Biochemist: The target is an N-acetyltransferase domain-containing protein: MYTYKLQHEQPICVEKIKKLYDSVGWWPERKEVDIQKMLKNSIAIGVWEENELIGFARVVTDGVFRAYIEDVVVHESVRNKGIGEKMLTLLLQEVSHIDIVSLFCGEKLIKFYGEQQFKATKQIVMHRNQIVKE

The starting minibinder is: QRPSYLSEEQWRRYLELAEKDPKAFGKYSAELLADMDARGVSPKERADFERIIRFKMEETGAGHAAVDQ

Computed backbone of the complex, before any changes:
Amino acid sequence: MYTYKLQHEQPICVEKIKKLYDSVGWWPERKEVDIQKMLKNSIAIGVWEENELIGFARVVTDGVFRAYIEDVVVHESVRNKGIGEKMLTLLLQEVSHIDIVSLFCGEKLIKFYGEQQFKATKQIVMHRNQIVKE
Amino acid sequence: QRPSYLSEEQWRRYLELAEKDPKAFGKYSAELLADMDARGVSPKERADFERIIRFKMEETGAGHAAVDQ
Repeated sequence: MYTYKLQHEQPICVEKIKKLYDSVGWWPERKEVDIQKMLKNSIAIGVWEENELIGFARVVTDGVFRAYIEDVVVHESVRNKGIGEKMLTLLLQEVSHIDIVSLFCGEKLIKFYGEQQFKATKQIVMHRNQIVKE
Repeated sequence: QRPSYLSEEQWRRYLELAEKDPKAFGKYSAELLADMDARGVSPKERADFERIIRFKMEETGAGHAAVDQ
């Protein structure tokens, strides 16, 4: 039995997010205080099997013009059950009022996100290399 | 370019795993951070490697999706 809860319906603790990130090799450098700040500034959804967080995704948004989907993850032990698709469908309902919803992905994910009506464009993503502050 | 606070072997392994095995890359990056802490590297060096990890994770698709297929 899997339950789908927005973080305002069921808080998502930082330790469970780090465990899920670790399971896929993501973001080992992120500190708990920064993940808490991330959650405070995100619309997020958790997928739960009893008390275990087995799915997570988040949106970065201004609430009006732009939303970006980030950190879409399902634990490998529960894949191929439609969890990722349902999690995204529910998350996208929360941003249905926002003008443009976007994401970054590699080519192998085009079909996955295409099921949610995302379309690849010819636009180029550019990342700025930030300077380490003291 | 290899950071001064990592050995040649550590840096080679880091780059190899980043290319070949994202899950192992994340684990090894965490091990390198722990090693740096054990050696008492400066806060500036610690922050520098955290930034290097973040940028490499972004380049290799971390945070895009880890889902079916």

Structural biologist: Every structure and outcome here is computed, not measured.

Biochemist: The first design puts leucine in place of binder Ala47, which grazes target Val132, and serine in place of loop residue Ala65, which rests on target Leu109 and Tyr113. Positive, negative or null for affinity?

Structural biologist: Negative, the prediction says. Ser65 hydrogen-bonds to target Tyr113 but leaves Leu109, and binder Gly63 loses its backbone bond to target Asp71. The loop seems to shift, though neither swap is isolated.

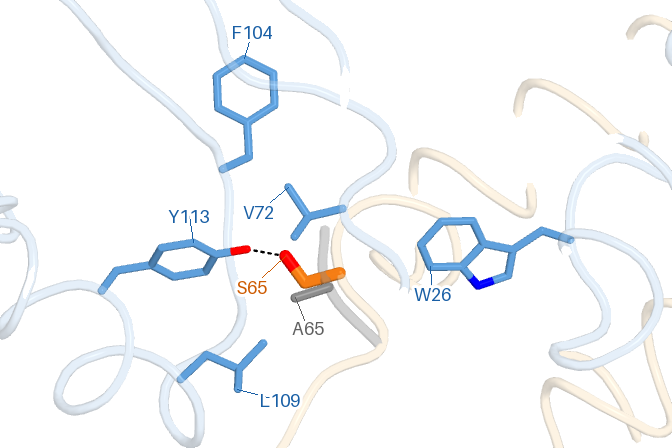
Serine (orange) in place of Ala65 (gray), with target Leu109 and Tyr113 (blue). Each close-up shows one of several predicted models, with close polar atoms joined by dashes; the description keeps to bonds found in a majority of the models.

Biochemist: With asparagine in place of Asp48, in binder helix 3 and just reaching target Val132, is binding stronger or weaker?

Structural biologist: Neither; it is predicted on par with the start. Asn48 hydrogen-bonds to Val132's backbone, but binder Arg51 loses that residue, perhaps cancelling the gain.

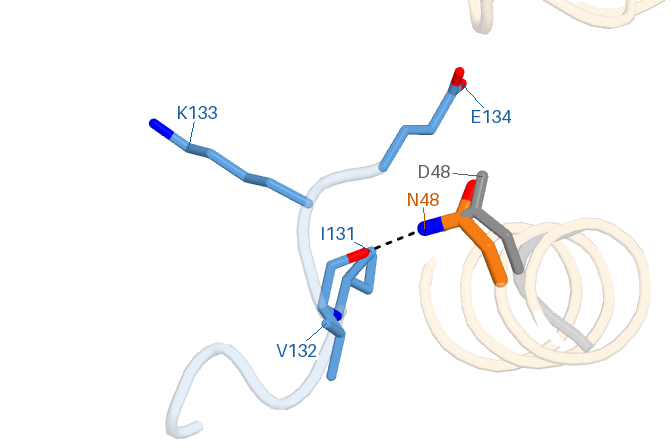
Asparagine in place of Asp48, with target Val132.

Biochemist: Binder Ala66 nestles against target Val24, Trp26 and Val73, pairing backbones with Val72 and Val74. Is isoleucine in its place harmful or helpful?

Structural biologist: Harmful, as modelled. Ile66 touches target Val72, Val74, Gly84 and Phe112, but both backbone bonds vanish. It probably cannot fit alanine's niche.

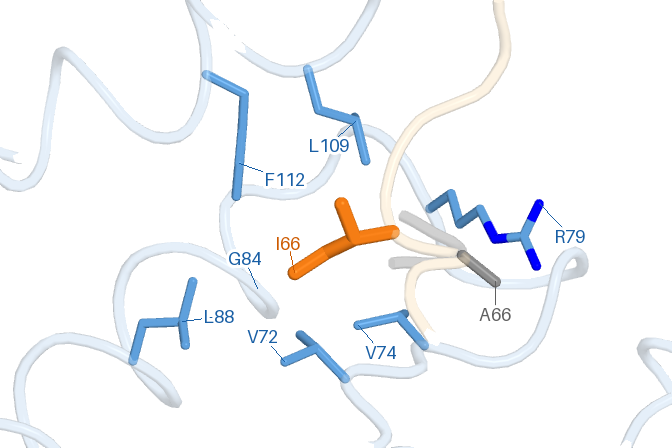
Isoleucine in place of Ala66, with target Val72, Val74 and Phe112.

Biochemist: Binder Lys23 touches target Val24 and salt-bridges Glu76, while binder Val67 meets target Phe112. Do histidine in place of Lys23 and methionine in place of Val67 weaken binding?

Structural biologist: Yes, greatly, in the prediction. No reliable bound arrangement emerges, so contacts cannot explain why.

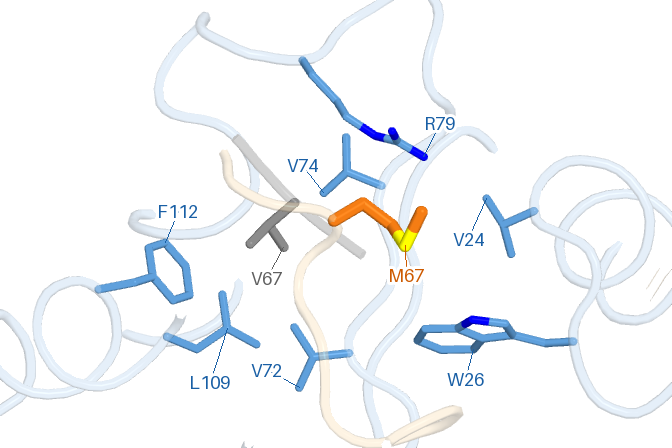
Methionine in place of Val67, with target Phe112.

Biochemist: Would phenylalanine in place of Val67, beside target Phe112, and glutamate in place of Asp68, which touches target Arg79 and hydrogen-bonds to Asn80, be preferred?

Structural biologist: No, the start is expected to bind better. The two trade target partners, Phe67 taking Arg79 and Glu68 taking Phe112. Losing the Asn80 bond and setting a carboxylate against a nonpolar ring may both cost.

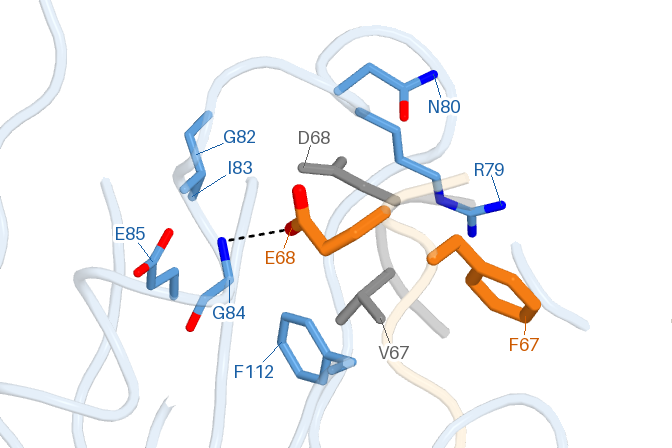
Phenylalanine and glutamate in place of Val67 and Asp68, with target Arg79 and Phe112.

Biochemist: Rate aspartate in place of Gly63, backbone-bonded to target Asp71, plus lysine in place of Val67, next to target Phe112.

Structural biologist: Strongly negative for predicted affinity, with no trustworthy placement of the binder. Plausibly the aspartates repel, or lysine's charge suits the nonpolar patch poorly.

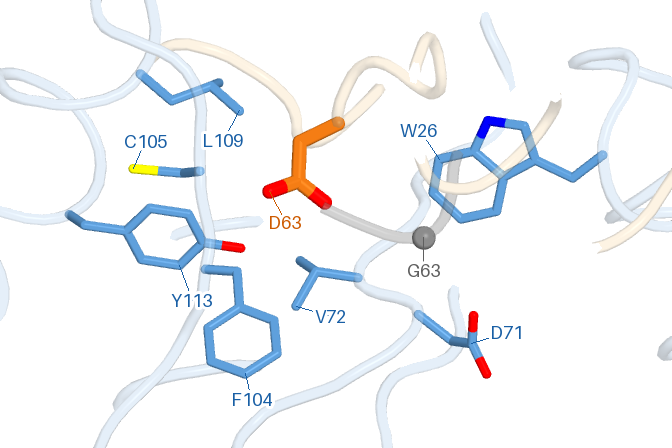
Aspartate in place of Gly63, overlaid on the earlier design's pose, with target Asp71.

Biochemist: Pro22, in binder helix 2, skims target Gly25. Does glutamine in its place make a stronger or weaker binder?

Structural biologist: Stronger, by prediction, and this becomes the current lead. Gln22 hydrogen-bonds to the backbone of target Gly25 and leans on Trp26, probably because it has the reach and the donor that proline lacks.

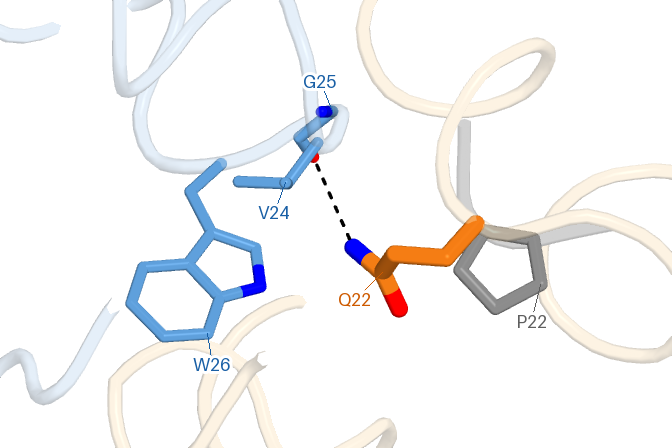
Glutamine in place of Pro22, with target Gly25 and Trp26.

Biochemist: In binder helix 3, Glu50 touches target Glu29 and salt-bridges Lys31; binder Met57 spans target Trp26, Trp27 and Pro28. Is leucine in place of each harmful or helpful?

Structural biologist: Very harmful, as computed. Leu50 cannot form the salt bridge, Leu57 keeps only Trp27, and binder Ile53 loses Pro28. Both charge pairing and packing likely suffer.

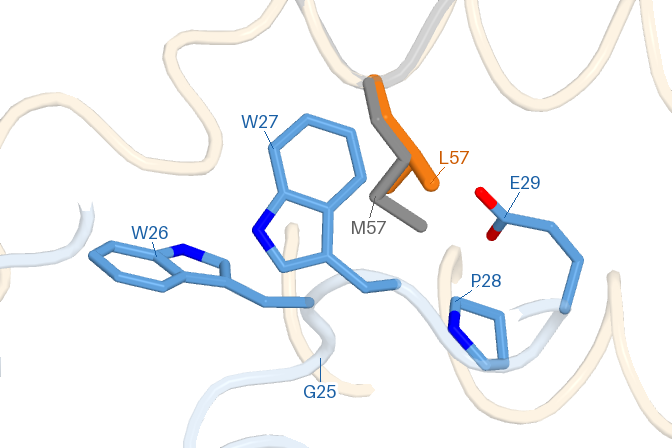
Leucine in place of Met57, with target Trp26, Trp27 and Pro28.

Biochemist: Does leucine in place of Lys23, now against target Ser23 and bridging to Glu76, weaken binding?

Structural biologist: No, predicted binding looks unaffected. Leu23 settles on target Val24, so the salt bridge seems dispensable, or replaceable by nonpolar contact.

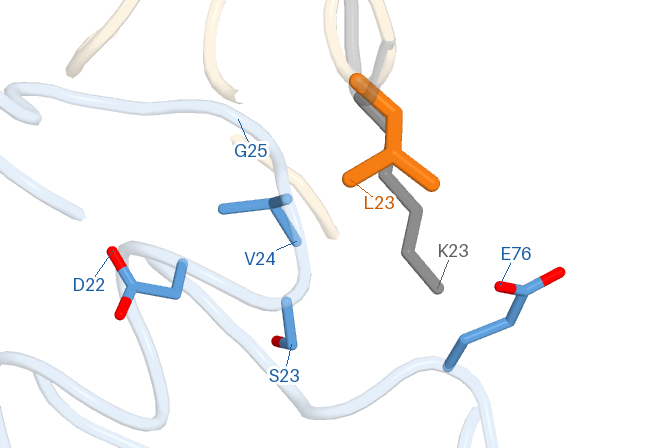
Leucine in place of Lys23, with target Val24 and Glu76.

Biochemist: Would asparagine in place of Asp48, still brushing target Val132, be preferred over the current lead?

Structural biologist: No, neither is predicted to bind better. Asn48 only grazes target Ile131 and Val132, suggesting a peripheral position.

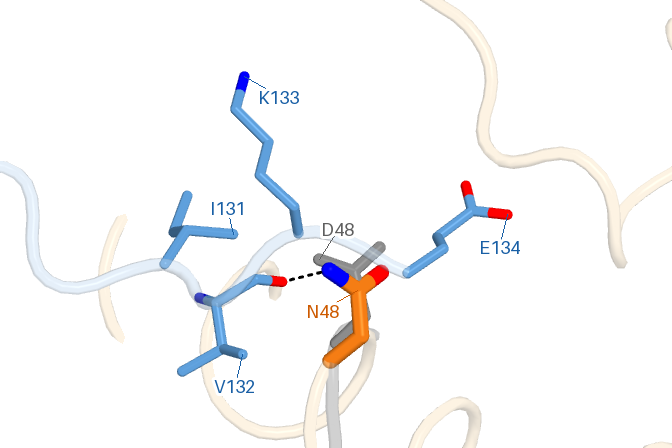
Asparagine in place of Asp48, with target Ile131 and Val132.

Biochemist: Rate glycine in place of Arg51, hydrogen-bonded to target Asn129, with isoleucine in place of Val67, on target Phe112.

Structural biologist: Null for predicted affinity, so neither is kept. Gly51 loses the bond and scarcely reaches target Ile131, while Ile67 adds target Val74 and Leu109. The effects may cancel.

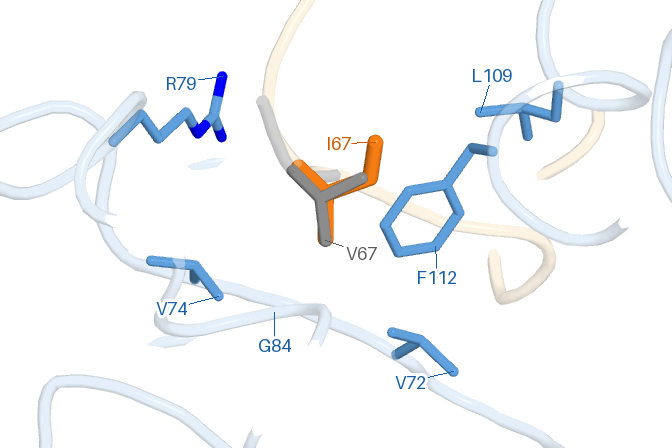
Isoleucine in place of Val67, with target Val74, Leu109 and Phe112.

Biochemist: Take methionine in place of Phe55, which skims target His127 and Arg128, and phenylalanine in place of Met57, on target Trp26 through Pro28. Stronger or weaker?

Structural biologist: Far weaker, as modelled. Phe57 keeps those partners, Met55 brushes target His127 and Asn129, and binder Ile53 again loses Pro28. The contacts hardly explain so large a drop.

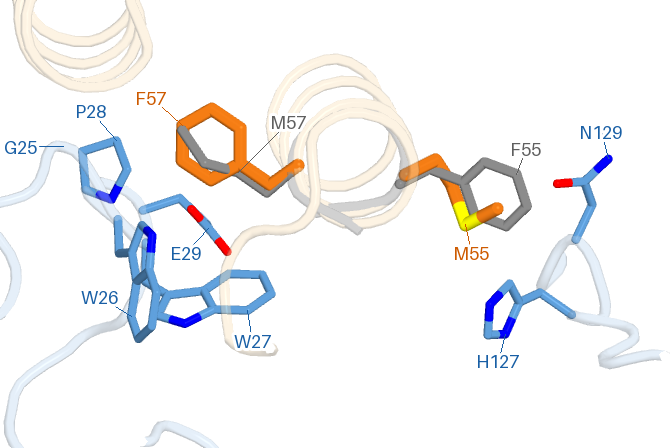
Methionine and phenylalanine in place of Phe55 and Met57, with target Trp27, Pro28 and His127.

Biochemist: Binder Glu58 lies against target His127; binder His64 touches target Phe104 and Cys105, its backbone bonding to Tyr113. Are valine in place of Glu58 and glutamine in place of His64 harmful or helpful?

Structural biologist: Helpful, the prediction suggests, and both join the current lead. The old contacts persist, Val58 adds target Trp27, and Gln64 hydrogen-bonds to the backbone of target Gly106. Either the nonpolar packing or the new bond could be responsible.

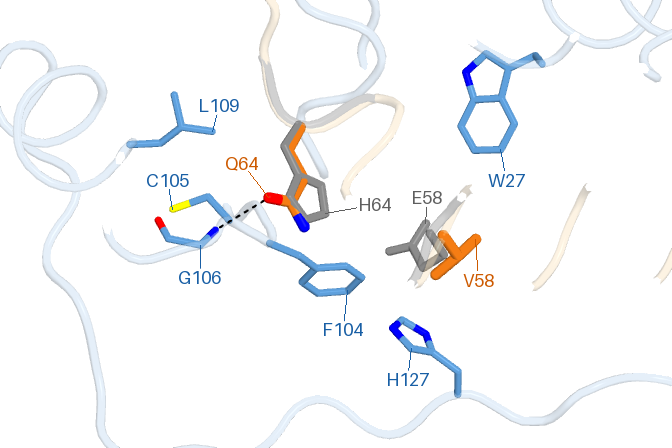
Valine and glutamine in place of Glu58 and His64, with target Trp27, Gly106 and His127.

Biochemist: Does leucine in place of Ile53, which sits on target Pro28 and Glu29, weaken binding?

Structural biologist: No, computed binding is about level, and isoleucine stays. Leu53 retains only Glu29, so losing this Pro28 contact probably cannot alone explain the earlier large drops.

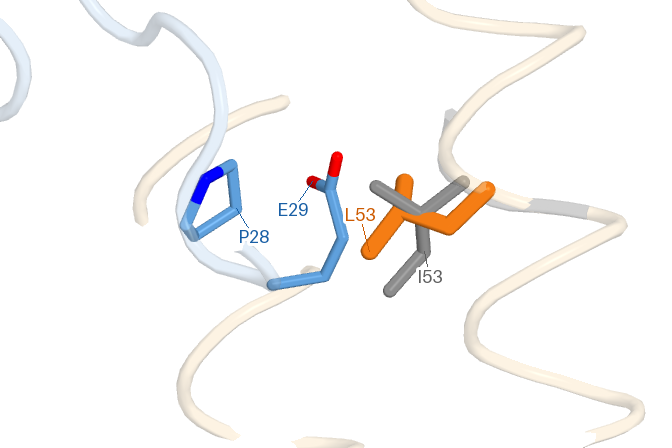
Leucine in place of Ile53, with target Pro28 and Glu29.

Biochemist: Would methionine in place of helix 2's Leu33, beside target Glu29, and asparagine in place of Arg51, contacting target Asn129 and Val132, be preferred?

Structural biologist: Yes, this is predicted to bind better and becomes the current lead. Met33 adds target Pro28, and Asn51 keeps the Asn129 bond without Val132, though binder Arg54 loses target Glu29. Methionine's reach may help, but the credit cannot be divided.

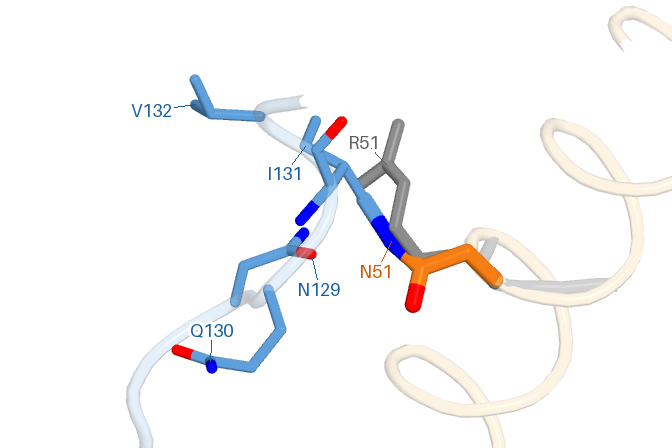
Asparagine in place of Arg51, with target Asn129 and Val132.

Biochemist: Rate tyrosine in place of Phe55, now against target His127 through Asn129, with leucine in place of Ala65, on target Leu109 and Tyr113.

Structural biologist: Negative, by prediction. Tyr55 hydrogen-bonds to the target backbone at Arg128 and Gln130, and Leu65 adds target Val72 and Phe112, but binder Asn51 loses its Asn129 bond. That loss, or crowding in the loop, may outweigh the additions.

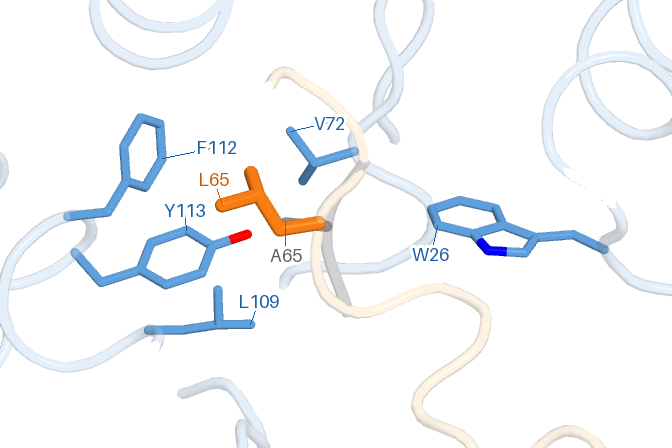
Leucine in place of Ala65, with target Val72, Leu109 and Tyr113.

Biochemist: Gly26, in binder helix 2, lightly contacts target Gly25 and Pro28. Stronger or weaker with aspartate in its place?

Structural biologist: Weaker, as modelled. Asp26 presses on both but lies near target Asp22, and binder Gln22 loses target Trp26. Repulsion between like charges is a likely cause.

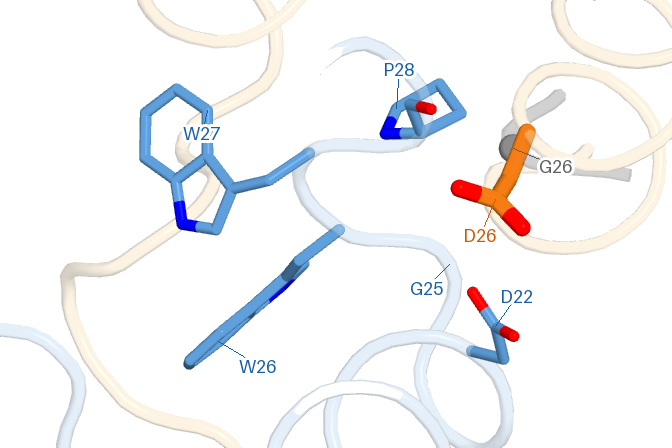
Aspartate in place of Gly26, with target Asp22, Gly25 and Pro28.

Biochemist: Which design is best overall?

Structural biologist: The one carrying Gln22, Met33, Asn51, Val58 and Gln64, with a confidently modelled interface and far better predicted binding than the start: QRPSYLSEEQWRRYLELAEKDQKAFGKYSAELMADMDARGVSPKERADFENIIRFKMVETGAGQAAVDQ

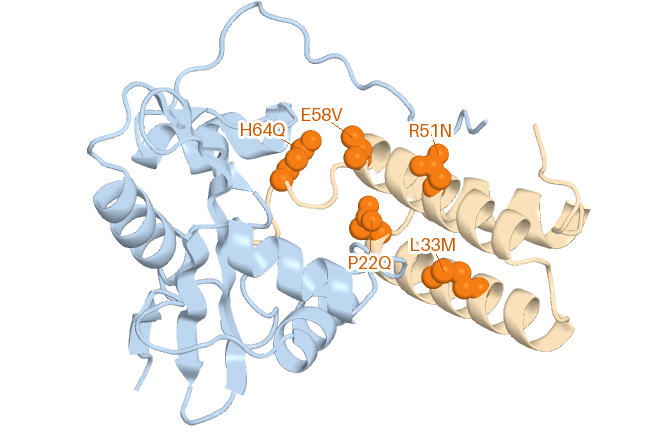
The final complex, with the target pale blue, the binder pale orange and the changed side chains as orange spheres.

Biochemist: What does this target want from a binder?

Structural biologist: The predictions favor a loop that pairs backbones with target Asp71, Val72 and Val74. That binder loop stays small at Gly63, Ala65 and especially Ala66, with an amide at 64, valine or perhaps isoleucine at 67 for target Phe112, and aspartate at 68 for target Asn80.

On the helices, they favor binder Gln22 bonding to target Gly25, and nonpolar Met33, Met57 and Val58 covering target Trp26 through Pro28. Binder Glu50 pairs with target Lys31, while binder Asn51 and Phe55 engage target Asn129. Binder positions 23, 48 and 53 tolerate some change.

They disfavor bulk at binder position 66, acids near target Asp22 or Asp71, and replacing binder Met57, although the last two warnings rest on paired swaps.